The binder covers a mostly helical surface of an ImmA/IrrE family metallo-endopeptidase from an unclassified Mesorhizobium, along with nearby loops and a short strand. It is a minibinder of 76 residues, with three helices and a strand of its own. All structures and changes in binding described here come from computation, not experiment.

Target sequence: MSNLTAEVIEEQASLVRRKLNIENVPAFDMYCVLEKLQQMAKKFSFRCALEDELGDNEATMNDETGTLVVQENVLDDVKAGRTRARFTIAHELGHYFLGHEGHRRRNPKGVYAGSTEWAEESEANIFASYLLVPTKLAWDEKSPEEISDRFQVSLRAAEIAFERVQAARRKAMGQKRRLPDSVIDFLKEAREKGYRVKSDISDLDQ

Starting binder sequence: SEELEFLAKYMVKIFEKKMEKKEKKGEIYIIDLDELESYYDYLIEIGNFNGGFSEEDLDKVMERLVEVRKEWLKKR

Predicted structure:
């Protein structure tokens, strides 16, 4: 998919929260989200999986029908607010909202690194992280444990989100991302040749 | 490194499509440090869910993205 970046993925997750009026609800009820999406979206529904329908997969998004198919025990865990199930559903919603196609037949354990499928799984994880832990809402959290508790995500998911938020805070305070010398040299060379460079190159001398 | 090779090719495709659109509209390309930083951030976020990428490997991808841009500029 062209144009998918972390910024685009974050925008999609934020839009979903706004449309569902949960923008400021840290630990929203995922089952309620599924019900609201089914009522509101032109092409979204969800149901329990039939016996053996999903094999080893906990859930899958059928992009052709807009149907989220979920193992019964996973859907029960969603209703109970369990962190793993919340992430599993958020991940599948990532496939739906990011427009990933043909994905539903993939075995997550069998997805080969360095493929379109691998990239789409990674993007769905990023979407789930932004949907469950919005950067702005988590801005003042002091630790992964606080994020885990407040947003009802696993400690591992909270650690990832915490570092993301801390990186965003550092950037907001003016800290520059370290880039290799070859990138900096490229920018300096391009300016010398008269190309327009959007950035003050003096900021690259660190 | 198969992951990073794929990502590098993917990002090159995005750049090439972007440049094709700009040429069609007659728009001037502005080299943007924020764009390059956003790709570095994207690679880090992908890595967070895939066991992490080393700083050395991230730098190699960024160097490749820069080389593609250099080649594009030579042709103009």

Each variant is compared with the parent sequence, the best design up to that point. Replacements always refer to the binder.

## Positions 44 and 73

What does p.Ile44Val + p.Leu73Ile do? Predicted affinity is about the same, and the parent sequence stays. The binder's Ile44 only grazes target Arg177, and valine has no lasting contact. Isoleucine at 73 meets target Phe186 and Tyr195 just as leucine does, so both conservative replacements appear tolerated.

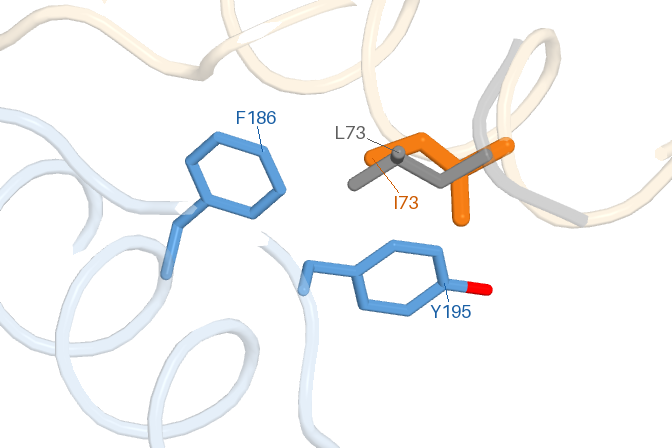
The p.Leu73Ile replacement beside target Phe186 and Tyr195, with the old side chain gray, the new one orange and target residues blue. These views use one predicted model apiece and draw its polar contacts as dashes; a bond that most other predictions lack is treated as absent in the text.

## Positions 42 and 49

How does p.Tyr42Arg + p.Phe49Gln fare? Predicted binding is much weaker, so the pair is dropped. In the parent sequence, Tyr42 rests against target Thr5 and Ala6 and hydrogen-bonds to Glu123, while Phe49 lies against target Asn125, Ile126 and Ile160. The variant cannot be placed reliably on the target. Trading aromatic rings for flexible polar chains probably costs hydrophobic contact, though the replacements cannot be judged separately here.

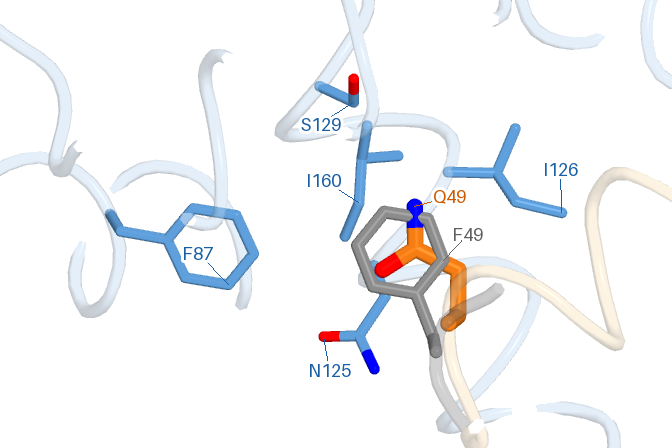
The p.Phe49Gln replacement among target Phe87, Asn125, Ile126 and Ile160.

## Position 31

What happens with p.Ile31Tyr? Predicted affinity hardly changes, and the parent sequence is retained. Ile31, in the binder's strand, touches target Phe186 and Val197 and forms backbone hydrogen bonds with Arg196 and Lys198. Tyrosine keeps only the Phe186 contact, while binder Leu33 gains a backbone hydrogen bond to target Ser199, which may offset the losses.

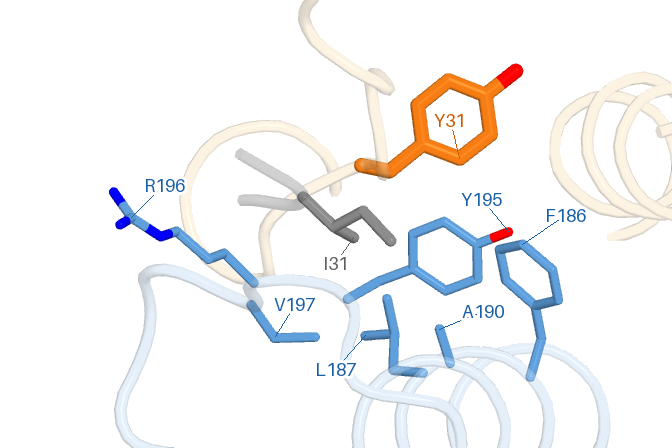
The p.Ile31Tyr replacement near target Phe186, Arg196 and Val197.

## Position 49

What is the effect of p.Phe49Lys? This variant is predicted to bind far more weakly and is discarded. No dependable bound structure emerges. As with glutamine, a polar side chain replaces the ring that covers target Ile126 and Ile160. This time the replacement stands alone, suggesting that the patch needs a nonpolar partner.

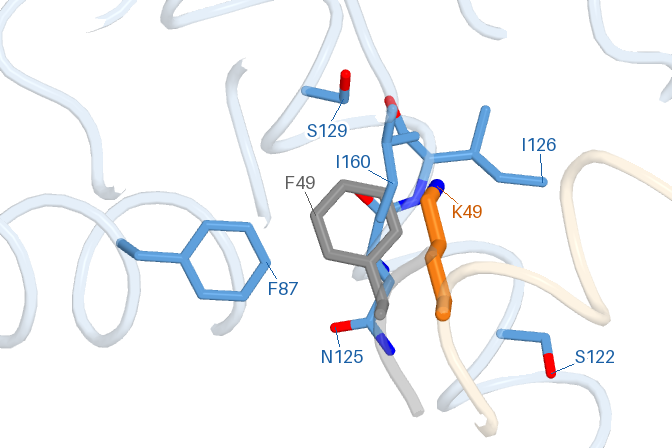
The p.Phe49Lys replacement near target Asn125, Ile126 and Ile160.

## Positions 44 and 66

Where does p.Ile44Val + p.Val66Lys lead? Predicted affinity is much lower, and neither replacement is kept. Val66, in the binder's third helix, sits against target Val183 and Phe186; the variant's position on the target is uncertain. Since valine at 44 appeared harmless earlier, the likelier cause is lysine, a long, charged side chain on a nonpolar surface.

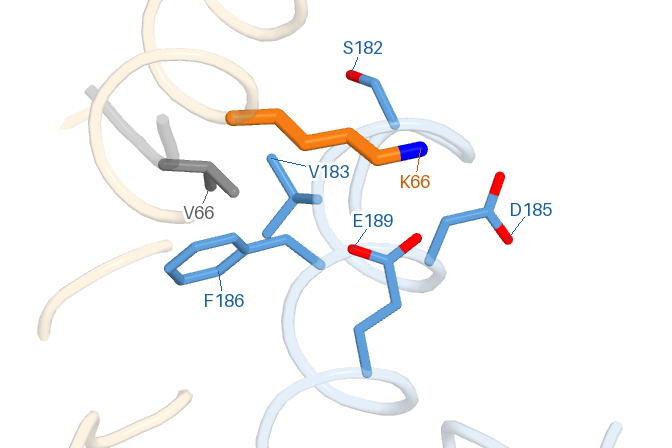
The p.Val66Lys replacement beside target Val183 and Phe186.

## Position 6

What comes of p.Phe6Tyr? Predicted binding is stronger, and this variant becomes the parent sequence. In the binder's first helix, tyrosine preserves phenylalanine's contacts with target Gly114, Ser115, Thr116, Trp118 and Ala119, and also reaches Met1. The ring's slightly longer reach may explain the gain, even though binder Glu45 loses touch with target Ile126.

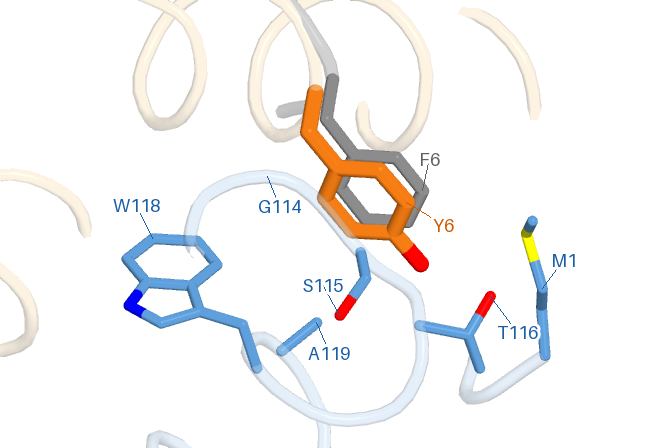
The p.Phe6Tyr replacement with target Met1, Ser115, Trp118 and Ala119.

## Positions 6 and 31

How does p.Tyr6His + p.Ile31Met compare? The variant is predicted to bind more weakly and is set aside. Of tyrosine's partners on the target, the smaller, more polar histidine retains only Ser115. Methionine merely brushes target Leu187, Arg196 and Val197, without isoleucine's Phe186 contact or backbone pairing. Either loss could be responsible.

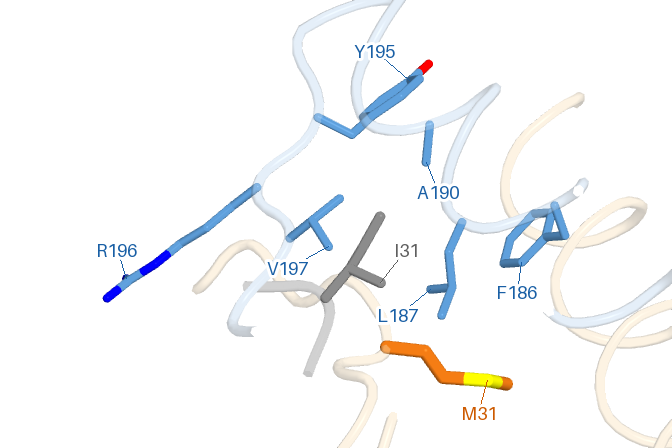
The p.Ile31Met replacement near target Phe186, Leu187, Arg196 and Val197.

## Positions 45 and 70

What follows from p.Glu45Ala + p.Lys70Met? Predicted affinity is far lower, leaving the parent sequence in place. Alanine gives up glutamate's hydrogen bond to target Tyr130 and touches Ile126 instead. Methionine keeps lysine's contact with target Phe186 and adds Glu189 and Ala190. The lost bond may matter, but these contacts do not explain so large a decline.

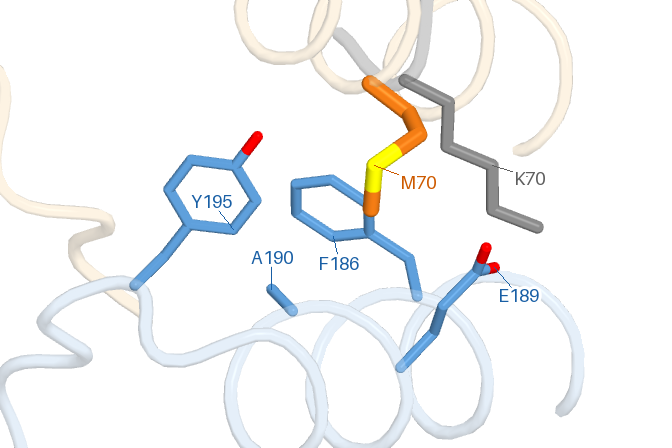
The p.Lys70Met replacement beside target Phe186, Glu189 and Ala190.

## Positions 3 and 44

What does p.Glu3Tyr + p.Ile44Trp bring? Predicted binding is much weaker, and the pair goes no further. In the parent sequence, Glu3 touches target Ala113 and Trp118, and Ile44 sits at the fringe near target Arg177. The bulky rings might crowd these sites, but with no reliable model of the complex the cause remains open.

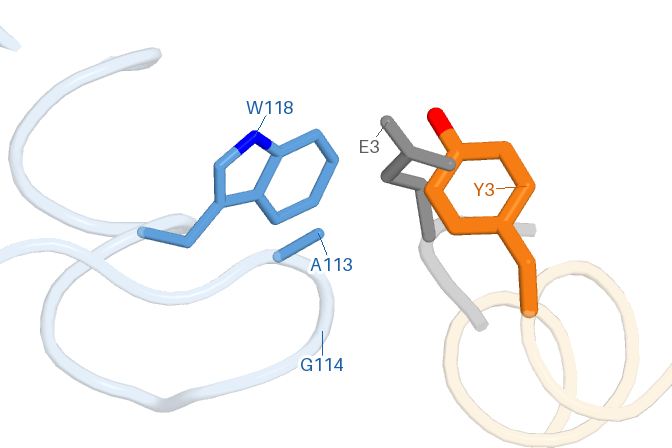
The p.Glu3Tyr replacement, laid onto the parent's pose, near target Ala113, Gly114 and Trp118.

## Positions 33 and 66

How does binding respond to p.Leu33Ile + p.Val66Trp? Predicted affinity is far lower, so neither is carried forward. Leu33, in the binder's second helix, touches target Leu187 and Ser199 and bonds to the Lys198 backbone; isoleucine contacts only Leu204. Tryptophan meets target Val183 and Phe186 as valine does, but binder Ile31 loses its own contact with Phe186. Branching at 33 or bulk at 66 could be disturbing the fit.

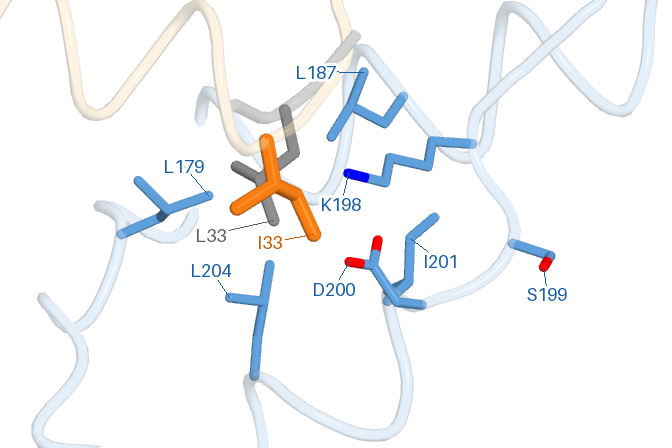
The p.Leu33Ile replacement among target Leu187, Lys198, Ser199 and Leu204.

## Position 37

What does p.Glu37Leu change? The variant is predicted to bind more weakly, and glutamate stays. Glu37 lies against target Arg177 and Leu179, whereas leucine keeps only Leu179. Binder Asp41 also loses its salt bridge to Arg177, and binder Tyr40 its hydrogen bond to target Arg178. Although binder Glu55 picks up a salt bridge to Arg177, this basic loop seems to prefer an acid at 37.

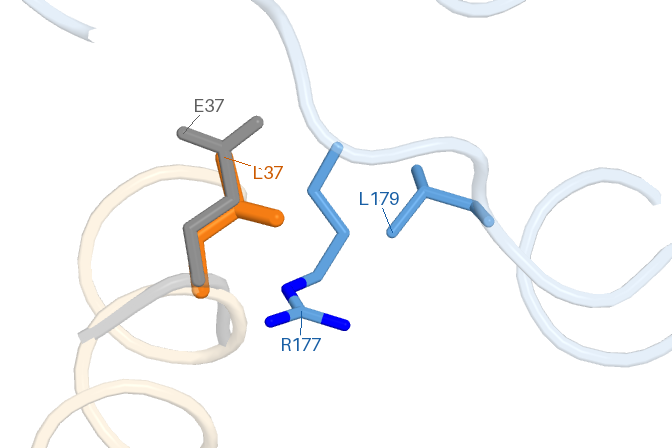
The p.Glu37Leu replacement beside target Arg177 and Leu179.

## Position 36

And p.Leu36Phe? Predicted affinity is higher, making this the new parent sequence. Leucine scarcely reaches target Val183 and Leu187, while phenylalanine settles against Val183 and Phe186. Binder Met62 now touches Val183 too. The larger ring plausibly fills space left open along this hydrophobic helix face.

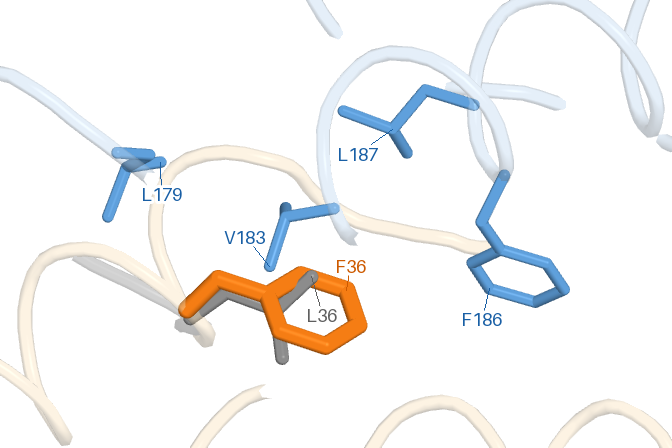
The p.Leu36Phe replacement with target Val183, Phe186 and Leu187.

## Positions 9 and 50

What results from p.Lys9Glu + p.Asn50Tyr? The variant is predicted to bind more tightly, and both replacements are carried forward. Lys9 has no persistent partner, but glutamate reaches target Ser115. Tyrosine gives up asparagine's hydrogen bonds to target Trp118 and Ser122 while staying against Trp118. Aromatic contact may compensate for those bonds, but neither replacement can be credited alone.

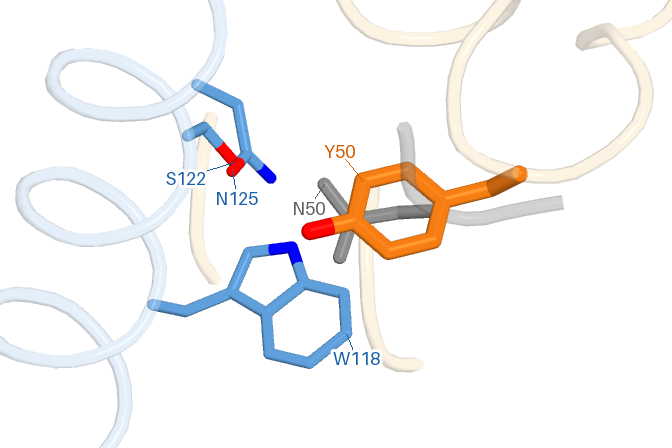
The p.Asn50Tyr replacement near target Trp118, Ser122 and Asn125.

## Positions 3 and 66

How does p.Glu3Pro + p.Val66Arg turn out? Predicted binding is far weaker, and the parent sequence stands. Binder Glu3 and Val66 touch target Trp118 and the Val183/Phe186 patch, respectively, but the variant yields no trustworthy placement. Arginine, like lysine and tryptophan, is much larger than valine and may not fit. Proline could also alter the start of the binder's first helix.

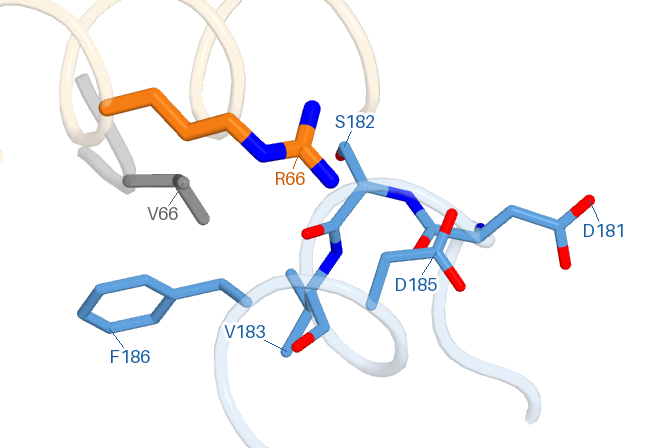
The p.Val66Arg replacement, laid onto the parent's pose, near target Val183 and Phe186.

## Positions 29 and 33

What about p.Tyr29Asp + p.Leu33Tyr? Predicted affinity is higher, and both are kept. Tyr29, in a binder loop, only skims target Arg196; aspartate forms a salt bridge and a backbone hydrogen bond with it and touches Tyr195. Tyrosine at 33 retains leucine's contacts with target Leu187, Lys198 and Ser199, adds Lys176, Leu179 and Ile184, and hydrogen-bonds to Asp203 and the Arg177 backbone. Both charge pairing and fuller packing may contribute.

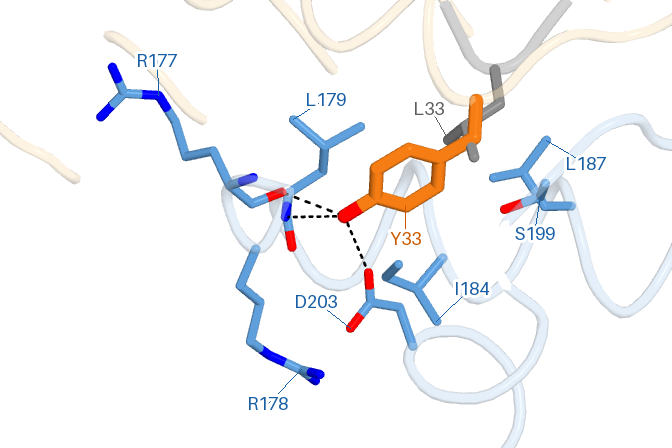
The p.Leu33Tyr replacement among target Arg177, Leu179, Ile184, Leu187 and Asp203.

## The resulting design

The best design carries p.Phe6Tyr + p.Lys9Glu + p.Tyr29Asp + p.Leu33Tyr + p.Leu36Phe + p.Asn50Tyr. It is predicted to bind much more tightly than the starting binder, with a confidently modelled interface.

Final sequence: SEELEYLAEYMVKIFEKKMEKKEKKGEIDIIDYDEFESYYDYLIEIGNFYGGFSEEDLDKVMERLVEVRKEWLKKR

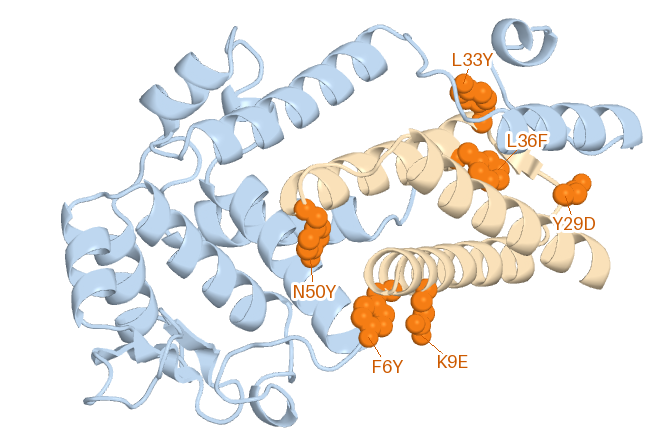
The whole final complex, with the target pale blue, the binder pale orange and side chains that differ from the start as orange spheres.

## What the target wants

The predictions favor aromatic side chains on the target's hydrophobic patches: binder Phe49 against Ile126 and Ile160, Phe36 against Val183 and Phe186, and Tyr6 near Trp118. Binder Tyr50, also beside Trp118, and Tyr33, against Leu179 and Leu187, fit this pattern, though each arrived with another replacement. Compact, nonpolar Val66 and backbone pairing between the binder's strand and target Arg196 and Lys198 complete the core.

Around it, the models favor binder acids facing basic target residues: Glu37 and Asp41 by Arg177, and probably Asp29 by Arg196. They argue against polar side chains at binder position 49 and leucine at 37, and, less certainly, against long or bulky ones at 66. Added contacts alone do not ensure higher predicted affinity.